# Side-chain replacements in a nanobody against a nucleotidyltransferase domain

The target is a polymerase beta nucleotidyltransferase domain-containing protein from Candidatus Paceibacterota.

Target sequence: MTDLNIITSDFKDSDVSFVGLFGSRASGVHTAGSDYDFLIEFEPDKKYTMLDLSNLKGRLEKRLGASVDLVTTNSIHPYMKKNILSNIQVLYDTRSRSSFS

Starting nanobody, numbered sequentially along the chain: EVQLQASGGGLVQPGGSLRLSCAASGIIVRSVIMSWYRQAPGKQREVVATIFLFGFTLYQDSVEGRFTISRDMAKNTVYLQMNSLKPEDTAVYFCNAKRGTGGERQYWGQGTQVTVSS

Computed backbone of the complex, before any changes:
């Protein structure tokens, strides 16, 4: 948890309005090599491209030292749904972004 | 201070409908993740439906297609419309709000009993 605060600026710089952690790291069964699984949502008026997502993913991977999977609401596969519902942890929200502006 | 007041439970026959309400004060429902949980006797509390601050919803498989979570910004209230109710849906239902890094700040409402009995 504490380590994940270091990536807040990466999300804010990309106009992300919500970040939630799910997957093995949210449920506590992870290893040091486990992926980070983030559910993200952009600001309502943000138009984003696949390049934007790829750049964000790359920056996060460098900072965290592990693979990162960025999931948007349009890319939630049915097999992820149960884990998201059961384990989602809010890392960042609109209010945190307002505090930094 | 944050308060969540859940209401609308009751006794209903299988196939019936109920709408639960969760009136919030001290937070704005659009600015947080709102969820409905339920707890049957002797079981752990489980998430049933979630509405994210940006309006996206997710449902537990057992209720998808039957339950709808929604919110009314003007009344600062979250709803759970429950249709085609089954005996398995019998539980105490709670509303929940999550905000902050790591979900550290959670707020729970008082439960409302839903009983589905033939």
């Amino acid at each position: 948890m504490t380590d994940l605060n270091i990536i807040t600026s990466d999300f804010k710089d990309s106009d992300v309005s919500f970040v939630g952690l799910f997957g093995s790291r949210a449920s506590g069964v992870h290893t040091a090599g486990s992926d980070y699984d983030f559910l993200i949502e952009f600001e309502p008026d943000k138009k984003y491209t696949m390049l934007d997502l790829s750049n964000l993913k790359g920056r996060l991977e460098k900072r965290l030292g592990a693979s990162v999977d960025l999931v948007t609401t349009n890319s939630i596969h049915p097999y992820m749904k149960k884990n998201i519902l059961s384990n989602i942890q809010v890392l960042y929200d609109t209010r945190s972004r307002s505090s930094f502006s | 201070e944050v308060q969540l007041q859940a209401s609308g439970g009751g006794l209903v026959q299988p196939g019936g409908s109920l709408r639960l309400s969760c009136a919030a004060s001290g937070i704005i429902v659009r600015s947080v993740i709102m969820s409905w949980y339920r707890q049957a006797p002797g079981k752990q509390r489980e998430v049933v439906a979630t509405i994210f601050l940006f309006g996206f919803t997710l449902y537990q498989d057992s209720v998808e297609g039957r339950f709808t979570i929604s919110r009314d910004m003007a009344k600062n209230t979250v709803y759970l419309q429950m249709n085609s109710l089954k005996p398995e849906d019998t539980a105490v239902y709670f509303c929940n709000a999550k905000r902050g890094t790591g979900g550290e700040r959670q707020y729970w409402g008082q439960g409302t009993q839903v009983t589905v009995s033939s």

All structures and binding outcomes here are computed predictions, not measurements.

## Round 1

With binder Leu58 to Phe and Tyr59 to Arg, both in CDR2, the predicted hold on the target is much weaker, so the starting design stays. Leu58 rests against the target's helical Lys81, Ile84 and Leu85, while Tyr59 only grazes that helix. The variant cannot be placed reliably; a ring at 58 may crowd the helix.

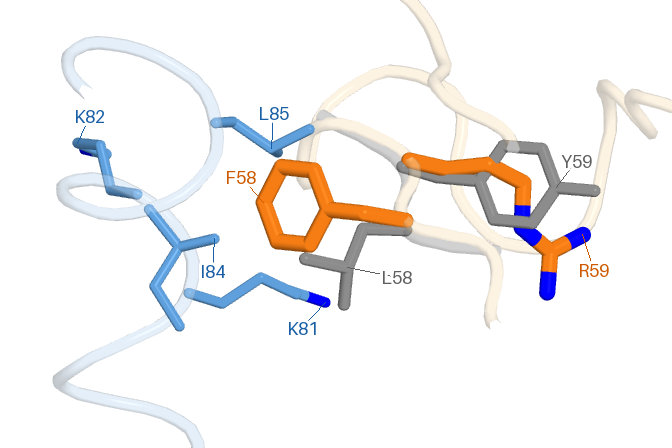
Leu58 to Phe and Tyr59 to Arg, overlaid on the earlier pose near target Lys81, Ile84 and Leu85, with old side chains gray, new ones orange and target residues blue. Dashes in these pictures mark polar contacts in a single prediction; some don't hold up in repeat predictions, and the text doesn't count them.

## Round 2

Binder Phe52 to Leu with Tyr59 to Leu neither helps nor hurts predicted binding, and neither is kept. The pose shifts: position 52 retains target Phe18 but trades Leu39 for Ile88, and Leu59 makes a backbone hydrogen bond to target Lys81. New contacts, including binder Ile33 with target Ile88, may offset the lost ring.

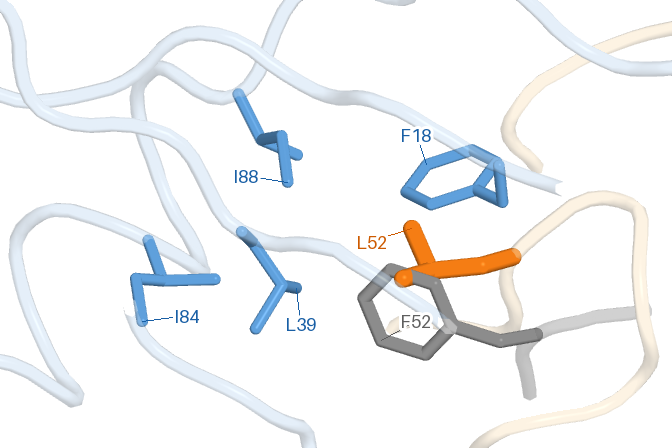
Phe52 to Leu, with target Phe18, Leu39 and Ile88.

## Round 3

Relative to the best design so far, binder Phe54 to His with Gly100 to Ala makes the predicted interaction weaker, and both are dropped. Phe54 lies against target Phe18, Glu41 and Thr73, whereas Gly100 in CDR3 has little contact. No dependable pose emerges, but the smaller, more polar histidine may cover that patch poorly.

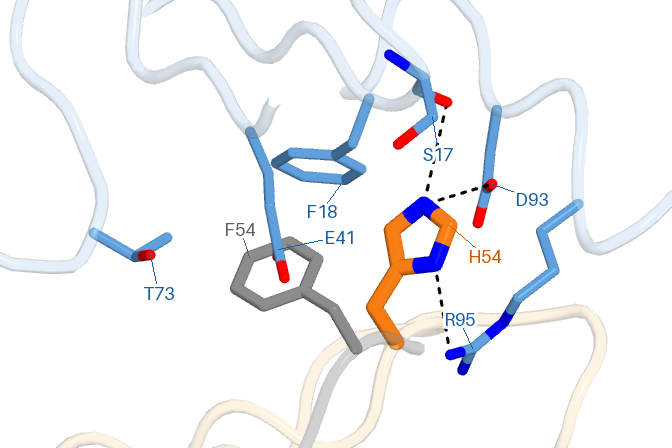
Phe54 to His, with target Phe18, Glu41 and Thr73.

## Round 4

The variant with binder Leu58 to Val and Arg99 to Phe is expected to bind far less tightly and is set aside. Arg99 only skims target Asp93, and the new complex is too uncertain to read. Valine may be too short to reach target Ile84 and Leu85, so both shape and hydrophobicity could matter at 58.

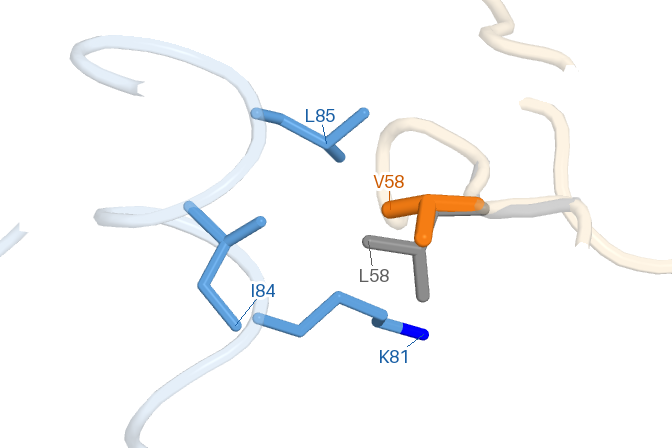
Leu58 to Val, overlaid on the earlier pose beside target Lys81, Ile84 and Leu85.

## Round 5

With binder Phe56 to Asp and Gly100 to Glu, the modelled grip is much weaker, and the pair is discarded. Phe56 covers target Thr73 and Ile76. The variant has no trustworthy pose, but aspartate would put a charge on that largely nonpolar surface, and glutamate could be repelled by target Asp93.

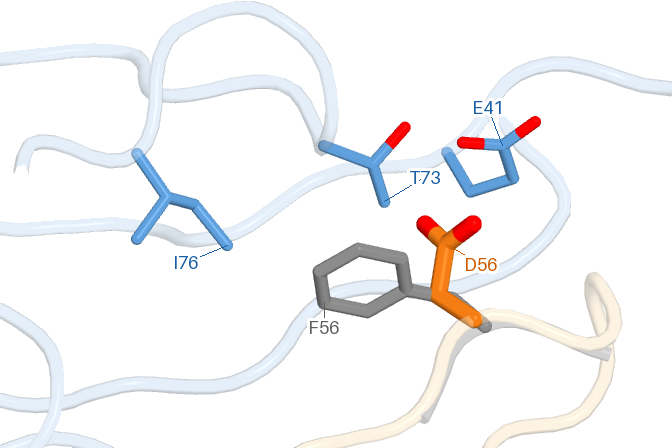
Phe56 to Asp, overlaid on the earlier pose near target Thr73 and Ile76.

## Round 6

Binder Phe54 to Lys with Gly102 to Ile hurts predicted binding, so the starting design remains. Gly102 brushes target Gln89 and Val90, and the new contacts are uncertain. Lysine could in principle pair with target Glu41, but it offers no flat face to target Phe18.

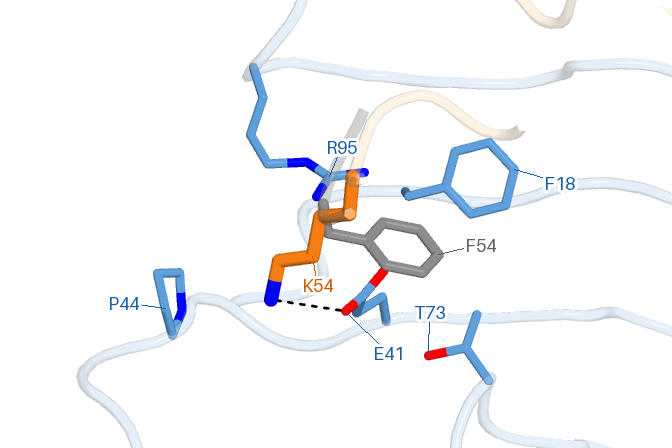
Lys replacing Phe54, with target Phe18, Glu41 and Arg95.

## Round 7

Binder Arg99 to Gly with Gly100 to Leu makes the predicted interaction stronger, and this becomes the best design so far. Position 99 stays marginal, its light contact moving from target Asp93 to Val90. Leu100 now lies along the target strand at Val90, Leu91 and Tyr92, which glycine hardly reached. Burying that hydrophobic surface is a likely benefit, though Gly99 may also help the loop bend.

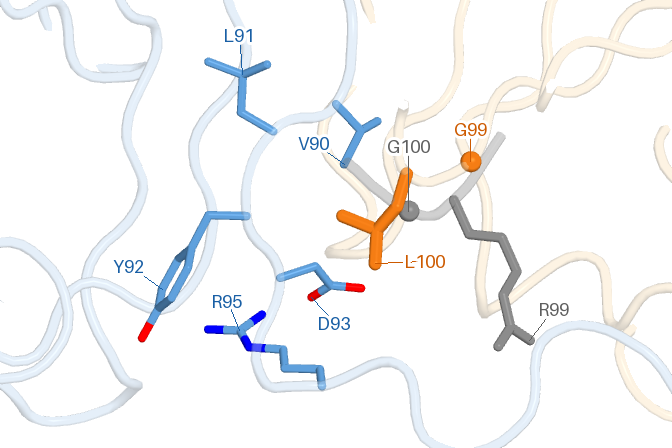
Arg99 to Gly and Gly100 to Leu, with target Val90, Leu91, Tyr92 and Asp93.

## Round 8

The variant with binder Ser31 to His and Phe52 to Met is expected to bind far less tightly than the round 7 design, which stays. Ser31 in CDR1 grazes target Asp93 and Ser96, while Phe52 meets target Phe18 and Leu39. No reliable pose results. Since leucine was tolerated at 52, losing the ring is an incomplete explanation; methionine's flexibility or histidine's bulk may matter.

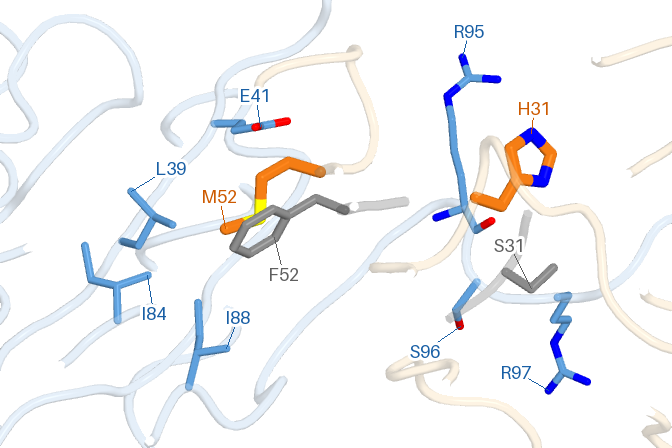
Ser31 to His and Phe52 to Met, with target Leu39, Ile88 and Ser96.

## Round 9

With binder Ile28 to Asn and Lys98 to Ile, the predicted hold is much weaker, and neither is retained. Ile28 has no lasting target contact, and Lys98 only brushes target Ile88 and Val90. The variant cannot be positioned with confidence, and these sparse contacts do not explain the loss.

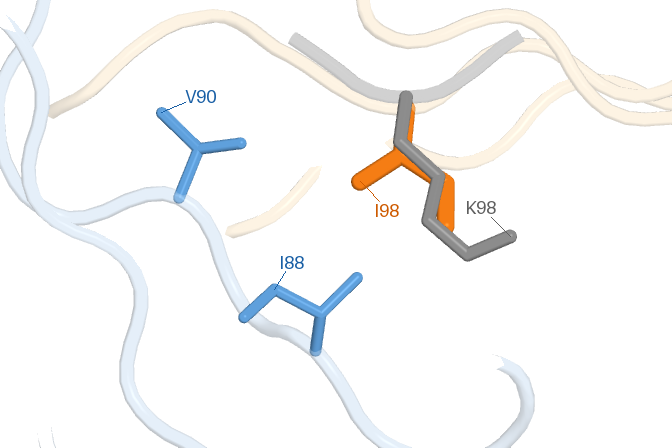
Lys98 to Ile, with target Ile88 and Val90.

## Round 10

Binder Ile33 to Leu with Leu53 to Pro helps predicted binding, and both are carried forward. Position 33 in CDR1 keeps target Val90 but gives up Phe18 and Ile88. Position 53 keeps target Phe18 and adds Asp93, while binder Ser31 gains a hydrogen bond to the backbone of target Arg95. Proline may stiffen CDR2 in a useful shape, although neither replacement is tested alone.

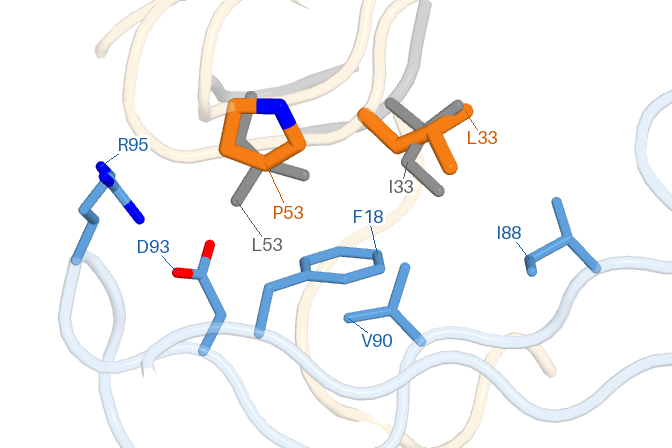
Ile33 to Leu and Leu53 to Pro, with target Phe18, Val90 and Asp93.

## Round 11

Relative to the round 10 design, binder Phe54 to Arg with Gly102 to Leu makes the predicted interaction much weaker, and both are dropped. Arg54 keeps target Glu41 but leaves Phe18 and Thr73 for Pro44 and Arg95, whose positive charge probably repels it. Leu102 loses glycine's backbone hydrogen bond with target Val90. Binder Ser31 and Tyr59 also lose hydrogen bonds, and Pro53 parts from target Asp93.

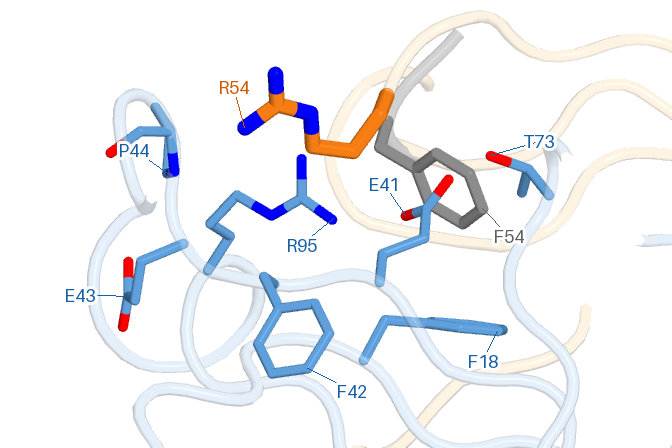
Phe54 to Arg, with target Phe18, Glu41, Pro44 and Arg95.

## Round 12

The variant with binder Phe54 to Leu and Leu100 to Glu is expected to bind less tightly and is not kept. Leu54 touches target Glu41 and Arg95 but misses Phe18 and Thr73. Glu100 lies against target Leu91 and Tyr92 and hydrogen-bonds to the Asp93 backbone, but loses leucine's packing with Val90, Asp93 and Ser96. The polar gain apparently cannot repay the lost nonpolar contact.

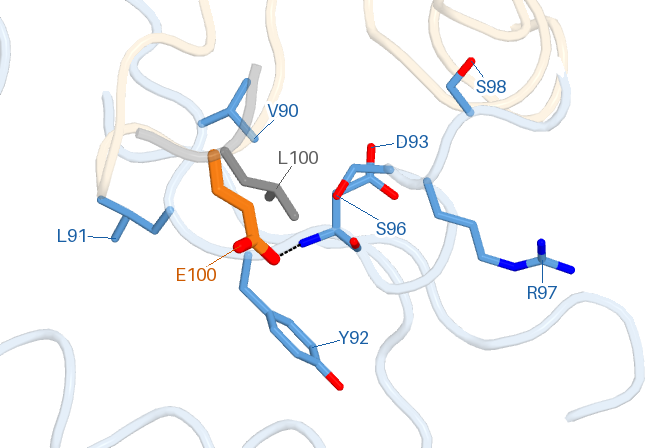
Leu100 to Glu, with target Val90, Leu91, Tyr92 and Asp93.

## Round 13

With binder Phe54 to Ser and Gly102 to Tyr, the modelled hold is weaker, so the round 10 design stays. Ser54 hydrogen-bonds to target Glu41 but leaves Phe18 and Thr73. Tyr102 exchanges the backbone bond with target Val90 for a hydrogen bond to Gln89 and packing against Gln89 and Leu91. Exposed hydrogen bonds compete with water, which may limit their value here.

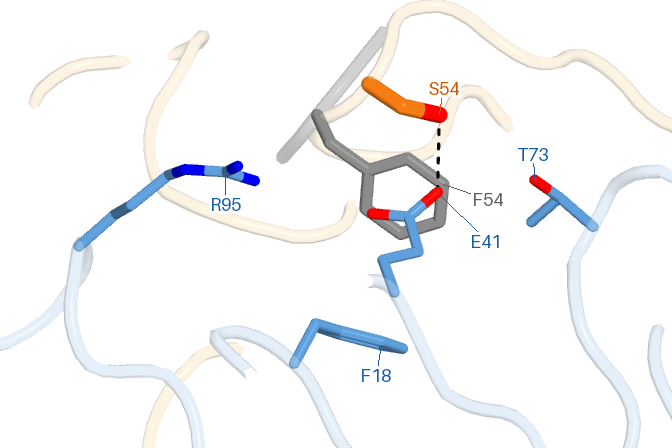
Phe54 to Ser, with target Phe18, Glu41 and Thr73.

## Round 14

Binder Phe52 to Trp with Gly102 to Trp greatly hurts predicted binding, and the pair is discarded. No credible pose is found. Tryptophan may overfill the space beside target Phe18 and Leu39, or disturb the close backbone approach of binder Gly102 to target Val90.

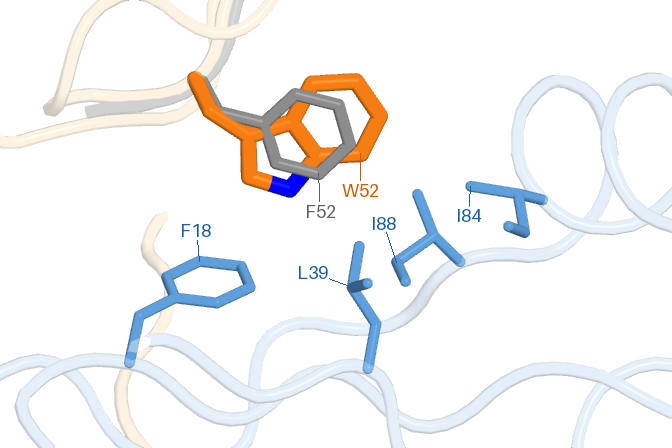
Phe52 to Trp, overlaid on the earlier pose near target Phe18, Leu39 and Ile88.

## Round 15

Binder Phe54 to Leu with Tyr59 to Trp makes the predicted interaction weaker, and neither is adopted. Trp59 preserves the backbone hydrogen bond to target Lys81, but binder Glu64 loses its salt bridge to that lysine. Leu54 contacts target Glu41 and Pro44, again missing Phe18 and Thr73, which suggests that hydrophobicity alone cannot replace the ring.

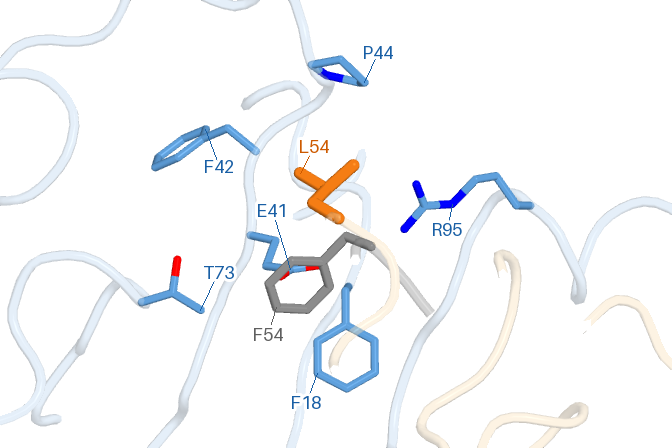
Phe54 to Leu, with target Phe18, Glu41, Pro44 and Thr73.

## Round 16

The variant with binder Arg30 to Ser and Gly103 to Thr is expected to bind more tightly and becomes the best design so far. Arg30 sits near the like-charged target Arg95, so neutral serine plausibly relieves repulsion. Thr103 loses glycine's backbone bond with target Val90, but binder Thr101 gains a hydrogen bond to that residue's backbone, and binder Glu104 meets target Phe100. Either change could contribute.

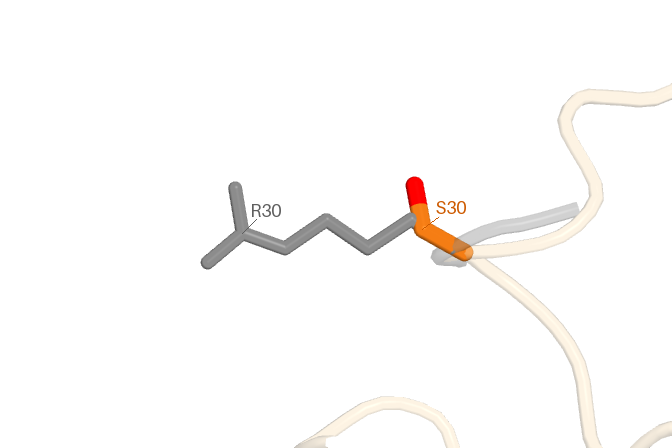
Arg30 to Ser, with no target residue close enough to be drawn.

## Round 17

With binder Phe54 to Ser and Gly102 to Ser, the predicted hold is weaker, so the round 16 design stays. Position 102 has no persistent contact before or after. Ser54 again hydrogen-bonds to target Glu41 while abandoning Phe18 and Thr73, the likelier cause of the loss. Binder Pro53 and Glu104 also lose target Asp93 and Phe100, respectively.

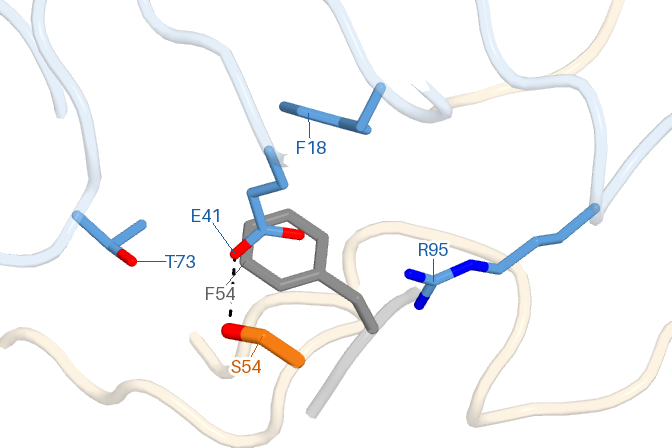
Ser in place of Phe54, with target Phe18, Glu41 and Thr73.

## What the predictions favor

The best design overall comes from round 16 and carries Arg30 to Ser, Ile33 to Leu, Leu53 to Pro, Arg99 to Gly, Gly100 to Leu and Gly103 to Thr. It is predicted to bind far better than the starting nanobody, with moderate confidence in the modelled interface.

Final sequence: EVQLQASGGGLVQPGGSLRLSCAASGIIVSSVLMSWYRQAPGKQREVVATIFPFGFTLYQDSVEGRFTISRDMAKNTVYLQMNSLKPEDTAVYFCNAKGLTGTERQYWGQGTQVTVSS

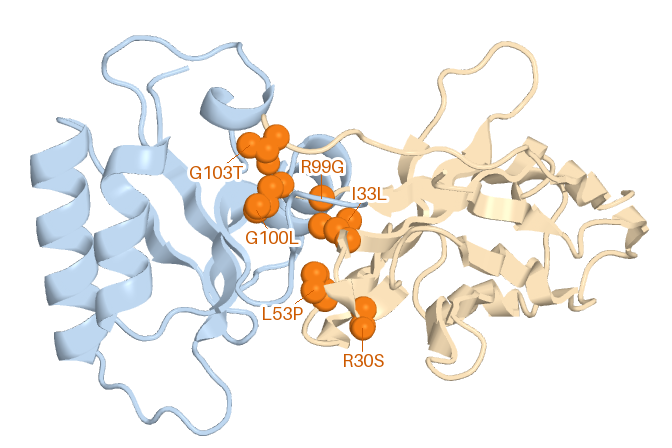
The final complex, with the target pale blue, the binder pale orange and side chains that differ from the start as orange spheres.

Because replacements come in pairs, preferences at single positions are inferences. The predictions favor a hydrophobic CDR2, with Phe52, Pro53 and Phe54 gathered around target Phe18, and Phe56 over target Thr73 and Ile76. Leucine appears tolerable at 52, but every variant lacking Phe54 fares worse.

Against the target helix, they favor medium-sized aliphatic side chains, binder Leu58 and Val47, with binder Asp61 and Glu64 forming salt bridges to target Lys81. Along the target strand from Gln89 to Tyr92, they favor binder Leu33 and Leu100 for nonpolar contact, and Thr101 for hydrogen bonds to the backbone of target Val90.

The models argue against positive charge near target Arg95, acidic residues at binder 56 or 100, and resizing Leu58. They also disfavor enlarging binder Phe52 or Gly102, and trading nonpolar packing for exposed hydrogen bonds.